The site on the cyanobacterial photosystem II reaction center protein Psb28 posed a mixed chemical problem. Two strand edges offered backbone hydrogen bonds, a phenylalanine-rich surface offered nonpolar contact, and charged side chains lay around both. A 72-residue minibinder had to accommodate all three. Every structure and binding verdict here came from computation, with nothing measured experimentally.

Target sequence: MTLTPTIEFFADLPEELSNVSLRRNPSTGIRTVVMTFDRLQAIEKFQSFTQRFNGHLRLADEEGAMEIEPSSVKFIFGGDEGDELRGAQCSFDLTENSHWERFIRFMERYAAANGMGYQDR

Starting binder: GKIELIVDPNDPDYEYNFSILISKSKNSKSPLRRRAYAFAILAVLAGRKVIVEIIRGGEEEEDLNARWRRRQ

Co-folded model of the target and the binder:
Amino acid sequence: MTLTPTIEFFADLPEELSNVSLRRNPSTGIRTVVMTFDRLQAIEKFQSFTQRFNGHLRLADEEGAMEIEPSSVKFIFGGDEGDELRGAQCSFDLTENSHWERFIRFMERYAAANGMGYQDR
Amino acid sequence: GKIELIVDPNDPDYEYNFSILISKSKNSKSPLRRRAYAFAILAVLAGRKVIVEIIRGGEEEEDLNARWRRRQ
């Protein structure tokens, strides 16, 4: 059976990815991925949460799991009093070409399964 | 958006900024906001840089250059 692509911060709590930006530092060539989540299930559905947060982002599909250590996580608030969570961004670098190629294959599968559009420049 | 707080393990003010994040997690009256700060605290404890940003009206925009975007 084919594993449905998933993105998790907490074990067994899939998140719904909203968009991905790919960036490249022209001086170093380092590729950076910025994942945006308009909502976080970990925050929205947190009531009987027994799984430990283990400090990394887990991307899993039919090839297995890719464990990513983000360089930064940004929380974005809005509303009249700045108390509404509008989303989160998770950033990480992919310096090895094989990790980059694996990430691209993951995203192609994830996007197909979740109806995400791909945008050429 | 305006950056409200940065908690960066490599910042000389790291412990002070982390204490501000902890105070916000205890003192926010919004249950959702307290959960978000609790998640942010876990990320800091795992060694991640955390940024808290406030968006004002008129600053909300889509990332039109995203390579993948959920369709609506």

The binder's second helix set Phe39 among target Phe9, Phe10, Phe53 and Phe75. Its second strand paired with target Val73, Phe75 and Phe77, while its third ran between target Val20 and Gly117, placing binder Trp68 against target Leu22, Met107 and Tyr118. Each mutant was made from the incumbent, the best design so far, and judged against it.

## Mutant 1: two strand positions

From what the model said, Val50Ala + Arg69Ile likely had little effect on binding, so the starting design remained the incumbent. Alanine no longer reached target Phe75, and isoleucine traded target Asn19 for Gln119 while keeping the backbone bond to Gly117. The salt bridge from binder Glu60 to target Arg86 also vanished, suggesting it was dispensable.

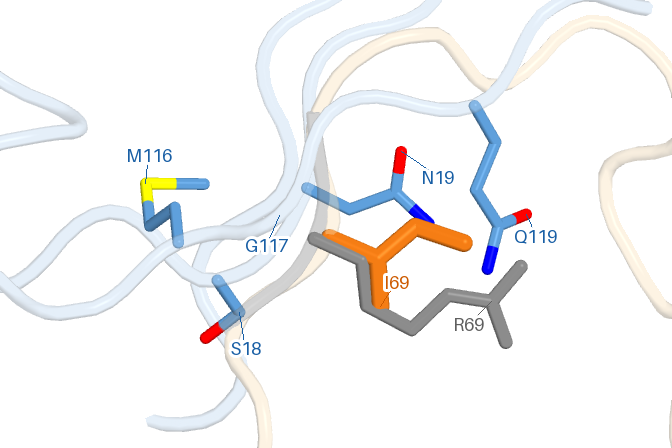
Arg69Ile beside target Asn19, Gly117 and Gln119, with the old side chain gray, the new one orange and target residues blue. Throughout, dashed lines are the polar contacts of just the one model drawn; the discussion ignores those that don't recur across predictions.

## Mutant 2: tryptophan on the second strand

Ser30His + Tyr37Val + Ile51Trp + Glu53Leu was computationally classed as strongly affinity-reducing. Binder Ile51 and Glu53 had paired with the target strand and both contacted its Lys74. The mutant could not be placed reliably, leaving no new contacts from which to assign blame.

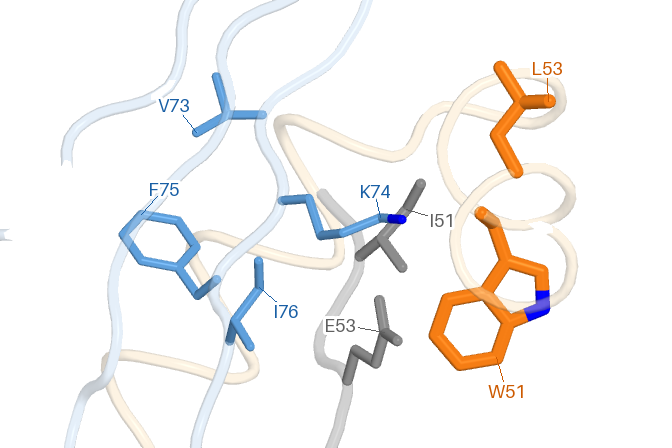
Glu53Leu and Ile51Trp laid onto the incumbent's pose, beside target Val73 through Ile76.

## Mutant 3: two glutamates, strand and tail

Per the model, Ile51Ala + Glu53Gln + Glu60Asp + Arg71Trp probably impaired recognition severely. Strand pairing survived, but the salt bridge to target Lys74 became a hydrogen bond, and aspartate lost target Arg86. Tryptophan added contacts around target Gly115. The smaller side chain at binder position 51 may have supported the pairing less well, though it was not tested alone.

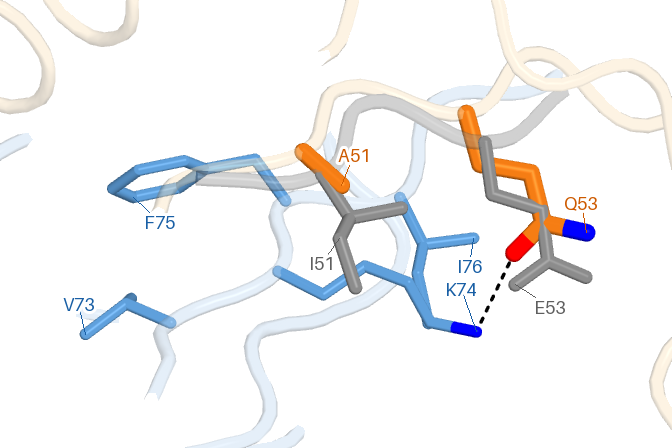
Glu53Gln and Ile51Ala opposite target Val73, Lys74 and Phe75.

## Mutant 4: methionine and lysine

Our model suggested that Glu53Met + Arg67Lys hardly affected recognition, and neither change was kept. Methionine lay against target Lys74 in place of the salt bridge, while lysine preserved the backbone bonds to target Val20 and Gln119. Binder position 53 apparently did not need its charge.

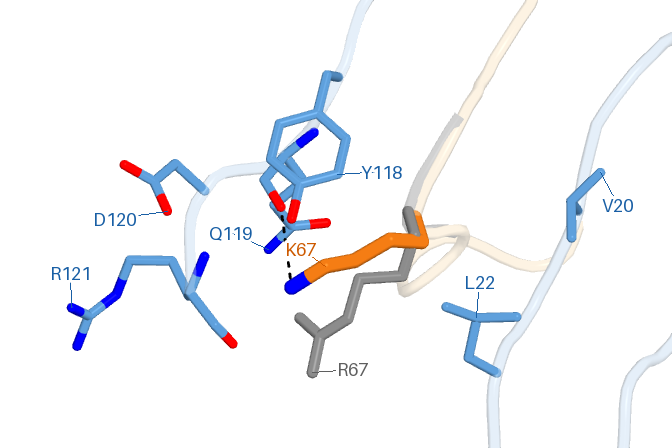
Arg67Lys among target Val20, Leu22, Tyr118 and Arg121.

## Mutant 5: helix aromatics and a charge reversal

Going by the model, Arg33Tyr + Tyr37Trp + Leu42Val + Lys49Glu likely diminished binding greatly. Both new rings met target Phe77, but the hydrogen bond to target Gly82 was gone, and valine exchanged target Phe10 for Phe49. Glutamate retained lysine's contacts, so any cost there may have been electrostatic.

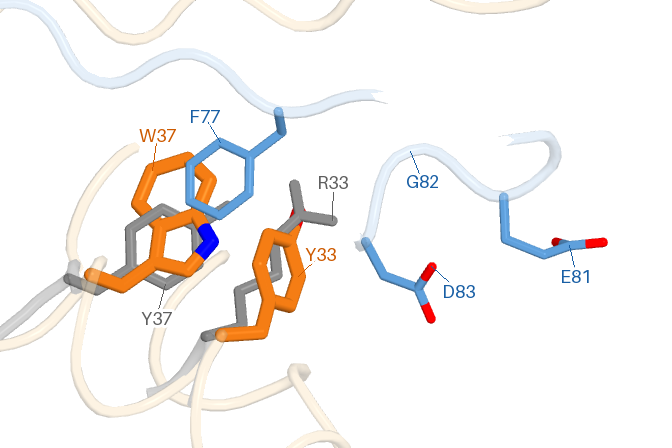
Arg33Tyr and Tyr37Trp near target Phe77, Gly82 and Asp83.

## Mutant 6: strand and linker

The predicted classification of Ile51Arg + Leu64Phe was strongly affinity-reducing. Arginine kept the strand bonds but put positive charge against target Lys74, a plausible penalty. Phenylalanine settled against target Gln119 and Arg121, and the binder loop around it rearranged its hydrogen bonds, so either change could have been responsible.

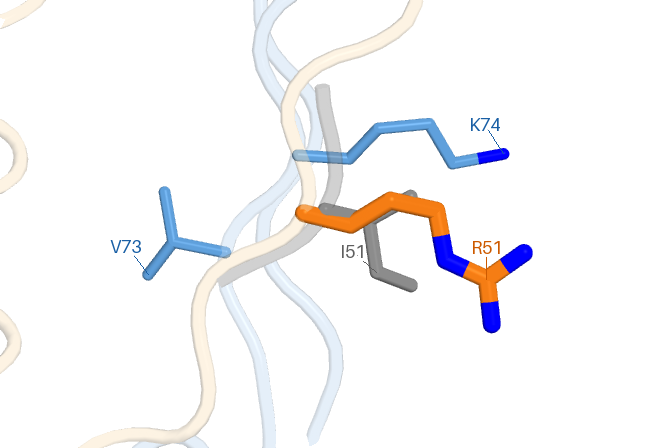
Ile51Arg next to target Val73 and Lys74.

## Mutant 7: two new phenylalanines

Per the model, Arg33Phe + Val50Ala + Glu60His + Leu64Phe probably impaired recognition. Binder Phe33 spread over target Gly82 to Glu84 without arginine's hydrogen bond, and binder Phe64 again met target Gln119 and Arg121. Alanine and histidine gave up target Phe75 and Arg86, respectively. Those two losses had been tolerated in mutant 1, which cast some suspicion on the phenylalanines.

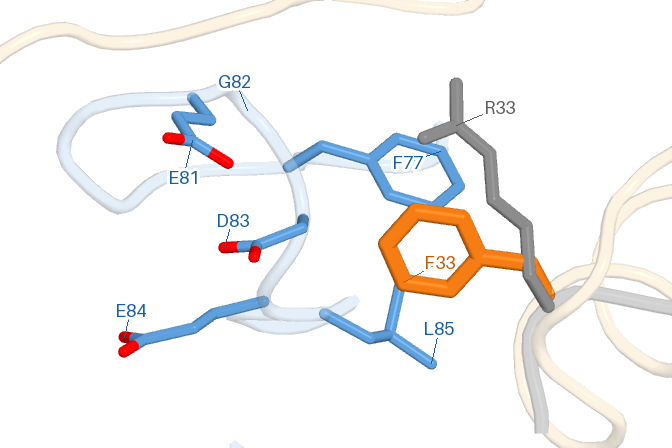
Arg33Phe beside target Phe77 and Glu81 through Leu85.

## Mutant 8: both pairing strands

Our model suggested that Ile51Val + Glu53Ile + Arg67Phe + Arg70Asn greatly hindered recognition. Binder positions 51 and 53 lost their backbone bonds and only grazed the target strand. Phenylalanine kept its pairing, but asparagine lacked arginine's hydrogen bonds to target Leu17, Tyr110 and Asn114. Loosening both strands together probably explained the drop.

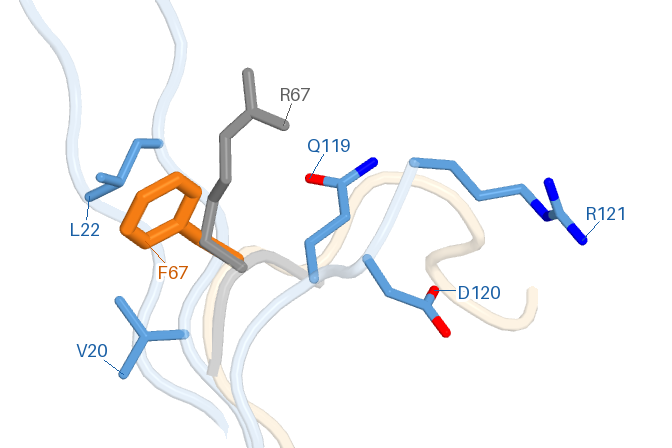
Arg67Phe near target Val20, Leu22, Gln119 and Arg121.

## Mutant 9: either end of the second strand

From what the model said, Arg48Tyr + Ile55Asp likely left binding much the same, and the incumbent stayed. Tyrosine gave up the salt bridge to target Glu69 but reached target Phe53 and Val73, perhaps an even trade. Aspartate lost contact with target Ile76 while holding the backbone bond to target Phe77.

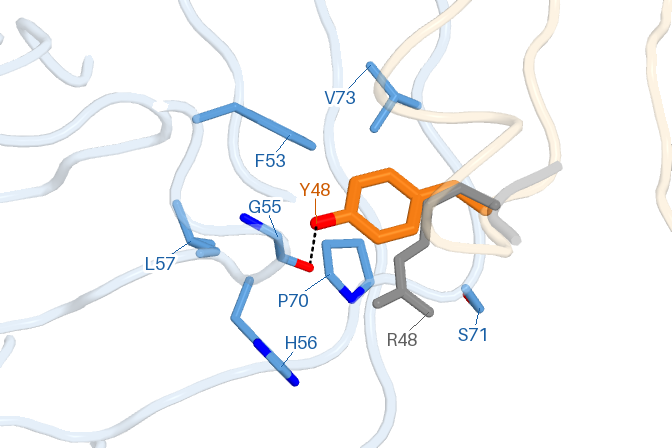
Arg48Tyr among target Phe53, Gly55, Pro70 and Val73.

## Mutant 10: around target Phe77

Ala36Leu + Val52Asp was classed by prediction as strongly affinity-reducing. Both original side chains had touched target Phe77, with the alanine also against target Ile43. No dependable complex emerged. Leucine may have crowded the helix contact, or aspartate may have been costly to bury beside an aromatic ring.

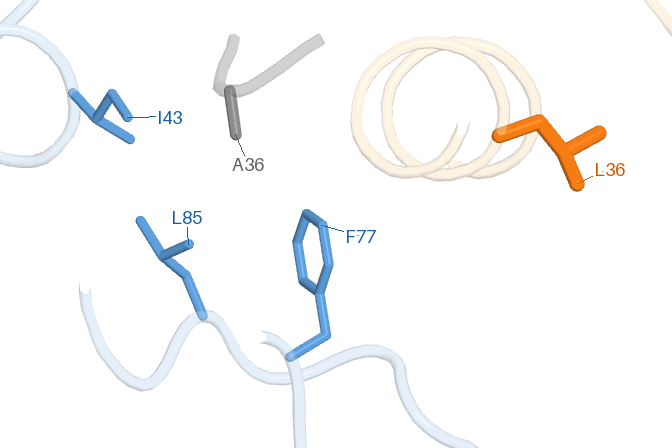
Ala36Leu laid onto the incumbent's pose, among target Ile43, Phe77 and Leu85.

## Mutant 11: larger helix side chains

Per the model, Ala36Arg + Leu42Phe + Lys49Glu + Leu64Val probably impaired recognition severely. Again the binding geometry was too uncertain to interpret. The mutant enlarged residues that had faced target Ile43 and Phe53, making crowding plausible, but it also repeated the charge reversal of mutant 5.

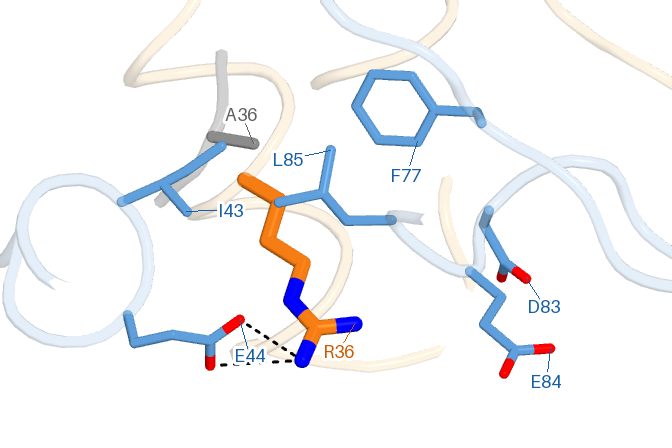
Ala36Arg with target Ile43, Phe77, Glu84 and Leu85.

## Mutant 12: glutamine and methionine

Our model suggested that Ala46Gln + Glu53Met made little difference to recognition, and the starting design stayed in place. Glutamine kept alanine's contact with target Gly55 and added Phe53. Methionine held the backbone bonds without engaging target Lys74, further evidence that this salt bridge was optional.

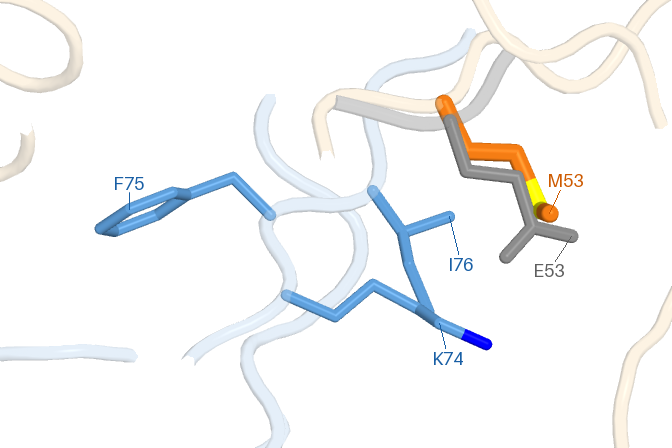
Glu53Met opposite target Lys74, Phe75 and Ile76.

## Mutant 13: one leucine out, another in

From what the model said, Leu42Gln + Arg56Leu likely enhanced binding, and this mutant became the incumbent. Binder Leu42 had rested against target Phe10 and Phe53. Glutamine lay against target Phe46 and Phe53 and hydrogen-bonded to the latter's backbone, which leucine's side chain cannot do. Binder position 56 went from no stable contact to brushing target Gly79 to Gly82, so glutamine seemed the likelier contributor, although neither change was isolated.

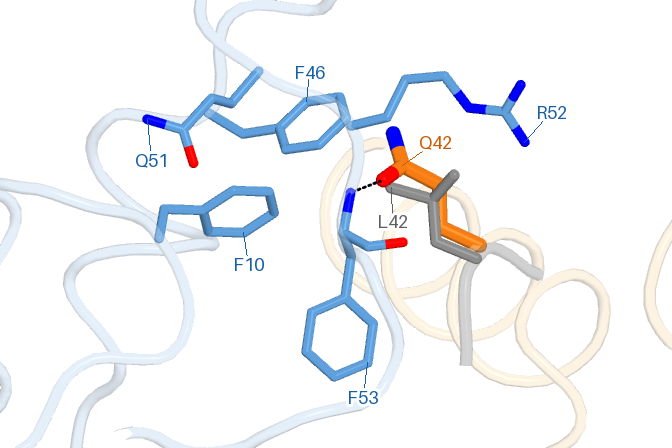
Leu42Gln among target Phe10, Phe46, Arg52 and Phe53.

## Mutant 14: redistributing charge

The computed classification of Lys49Asn + Val50Arg + Ala66Glu + Arg69Leu was strongly affinity-reducing. The binder shifted: asparagine lost the pairing with target Val73, arginine left target Phe75 for Glu69, and glutamate left target Asn19. Leucine occupied the pocket by target Met107 and Ala111, where binder Trp68 had sat. Both strands appeared to have slipped out of register.

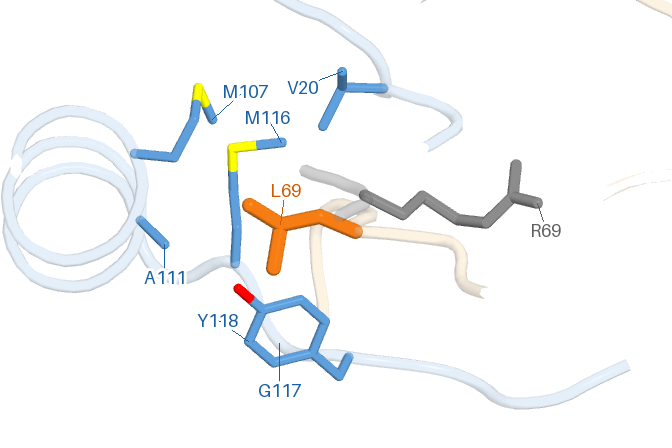
Arg69Leu near target Val20, Met107, Ala111 and Tyr118, with the old binder laid onto the new pose.

## Mutant 15: positions 36 and 52

Per the model, Ala36Lys + Val52Ala probably impaired recognition greatly. Lysine formed a salt bridge with target Glu84 but lost Phe77, and binder Arg35 lost its hydrogen bond to target Ile43. Binder Ala52 still touched target Phe77, so a disturbed helix seemed a reasonable explanation.

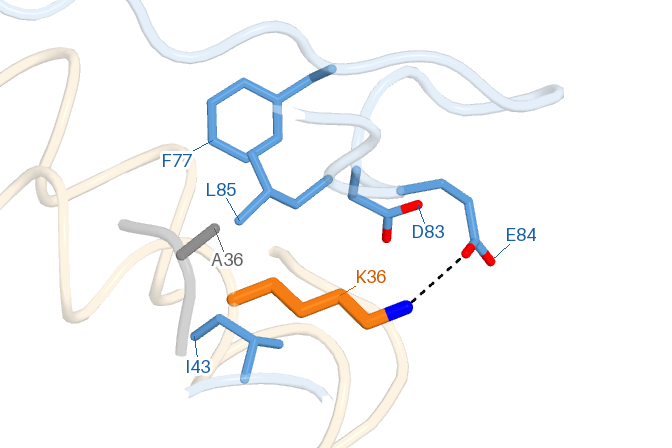
Ala36Lys beside target Ile43, Phe77, Glu84 and Leu85.

## Mutant 16: larger on the helix, smaller on the strand

Our model suggested that Leu32Phe + Ala36Arg + Val50Ala + Ile55Val strongly hindered recognition. Phenylalanine lost leucine's hold on target Ile43 and Glu44, and arginine kept only target Phe77. Alanine let go of target Phe75, while valine preserved its backbone bond. The added bulk probably unseated this end of the helix.

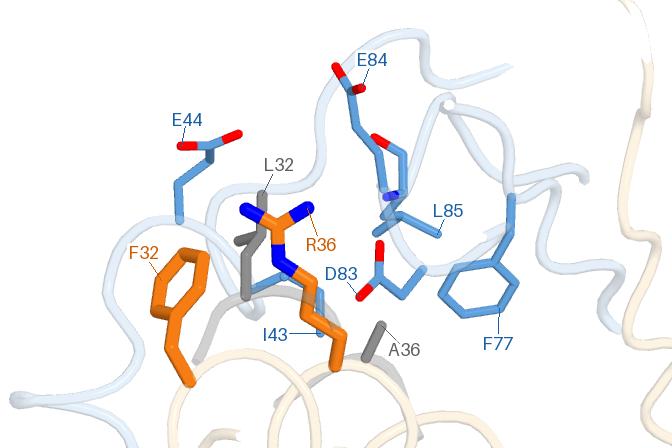
Ala36Arg and Leu32Phe near target Ile43, Glu44, Phe77 and Leu85.

## Mutant 17: helix and loops

Going by the model, Arg33Ala + Ala43Ile + Arg48Ile + Asn65Asp likely enhanced binding, and all four changes entered the incumbent. Binder Ile43 reached beyond target Phe53 to Val73 and Phe75, apparently filling space that alanine had left. Where asparagine had only grazed target Ser21, aspartate hydrogen-bonded to it and paired with target Arg23. Binder Ile48 traded the salt bridge to target Glu69 for contact with Ser72, and binder Ala33 largely withdrew from target Asp83. The credit could not be divided.

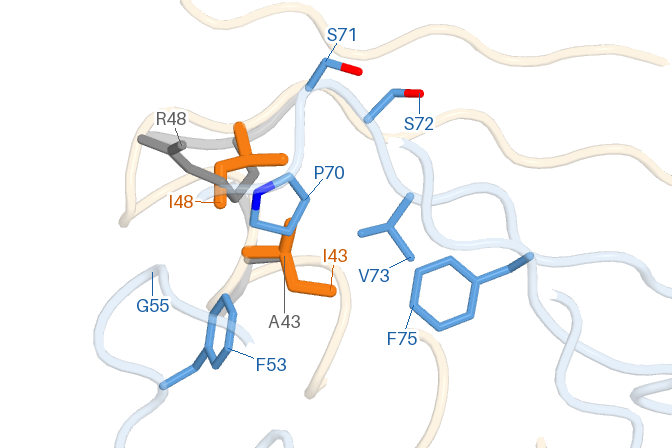
Arg48Ile and Ala43Ile against target Phe53, Pro70, Val73 and Phe75.

## Mutant 18: three aliphatics and an acid

Arg35Ile + Gln42Glu + Lys49Leu + Glu60Val was predicted to be strongly affinity-reducing. Isoleucine lost arginine's hydrogen bonds to target Ile43 and Glu44, and leucine lost the pairing with target Val73. Glutamate lost glutamine's bonds to the backbone of target Gln51 and Phe53, plausibly because a carboxylate cannot donate to carbonyls. Binder position 60 had no lasting contact before or after.

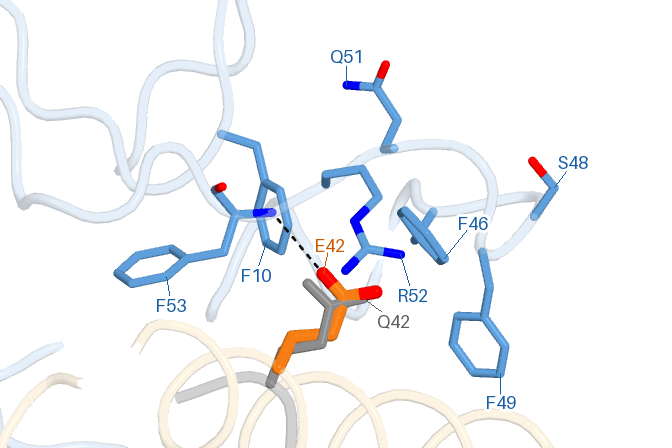
Gln42Glu beside target Phe46, Gln51, Arg52 and Phe53.

## Mutant 19: aspartate and proline

Per the model, Ile55Asp + Arg67Pro probably left recognition intact, and the incumbent stood. Aspartate again kept the backbone bond to target Phe77. Proline, which has no amide hydrogen, lost the bond to target Val20 and kept only that to Gln119. Removing positive charge near target Arg121 may have compensated, but the contacts did not fully explain the tolerance.

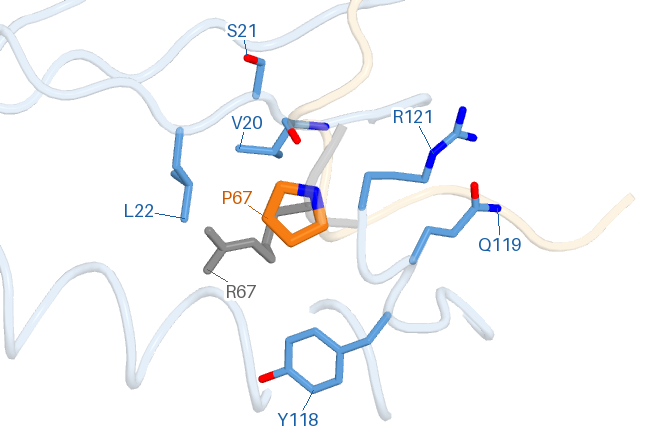
Arg67Pro near target Val20, Gln119 and Arg121.

## What Psb28 wanted from a binder

The best predicted design was mutant 17, which differed from the start by Arg33Ala + Leu42Gln + Ala43Ile + Arg48Ile + Arg56Leu + Asn65Asp.

Final binder: GKIELIVDPNDPDYEYNFSILISKSKNSKSPLARRAYAFAIQIVLAGIKVIVEIILGGEEEEDLDARWRRRQ

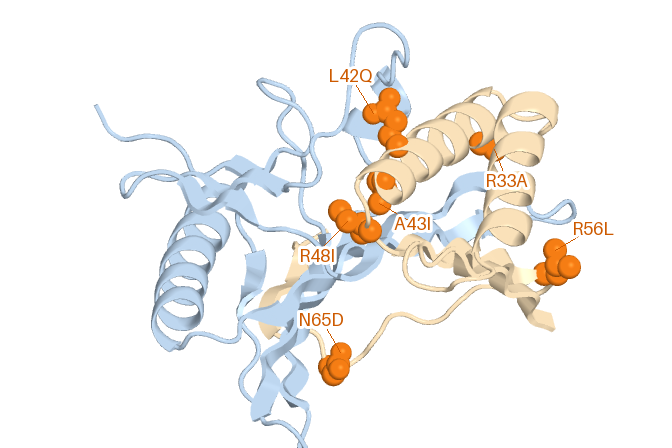
The final complex, with the target pale blue, the binder pale orange and side chains that differ from the start as orange spheres.

The predictions favored a closely seated helix with both strands held in register. On the binder's helix, that meant leucine at 32, a small alanine at 36, Phe39 and Ile43 against the target's aromatic surface, and hydrogen-bond donors at 35 and 42 for its backbone. On the binder's strands, it meant Lys49, Ile51 and Val52, with Trp68 in its nonpolar pocket and Arg70 in its polar network. Binder Phe39 and Trp68 were never varied, so their importance was inferred from contacts alone. An acid at binder position 65, facing target Arg23, was part of a favored combination.

Binder positions 48, 53, 55 and 67 accepted quite different side chains, and the salt bridges to target Glu69, Lys74 and Arg86 appeared expendable. The predictions argued against enlarging binder Ala36, replacing binder Lys49, Ile51, Val52 or Leu64, and putting charge at binder positions 42 or 50, although each of these warnings came from mutants carrying several changes.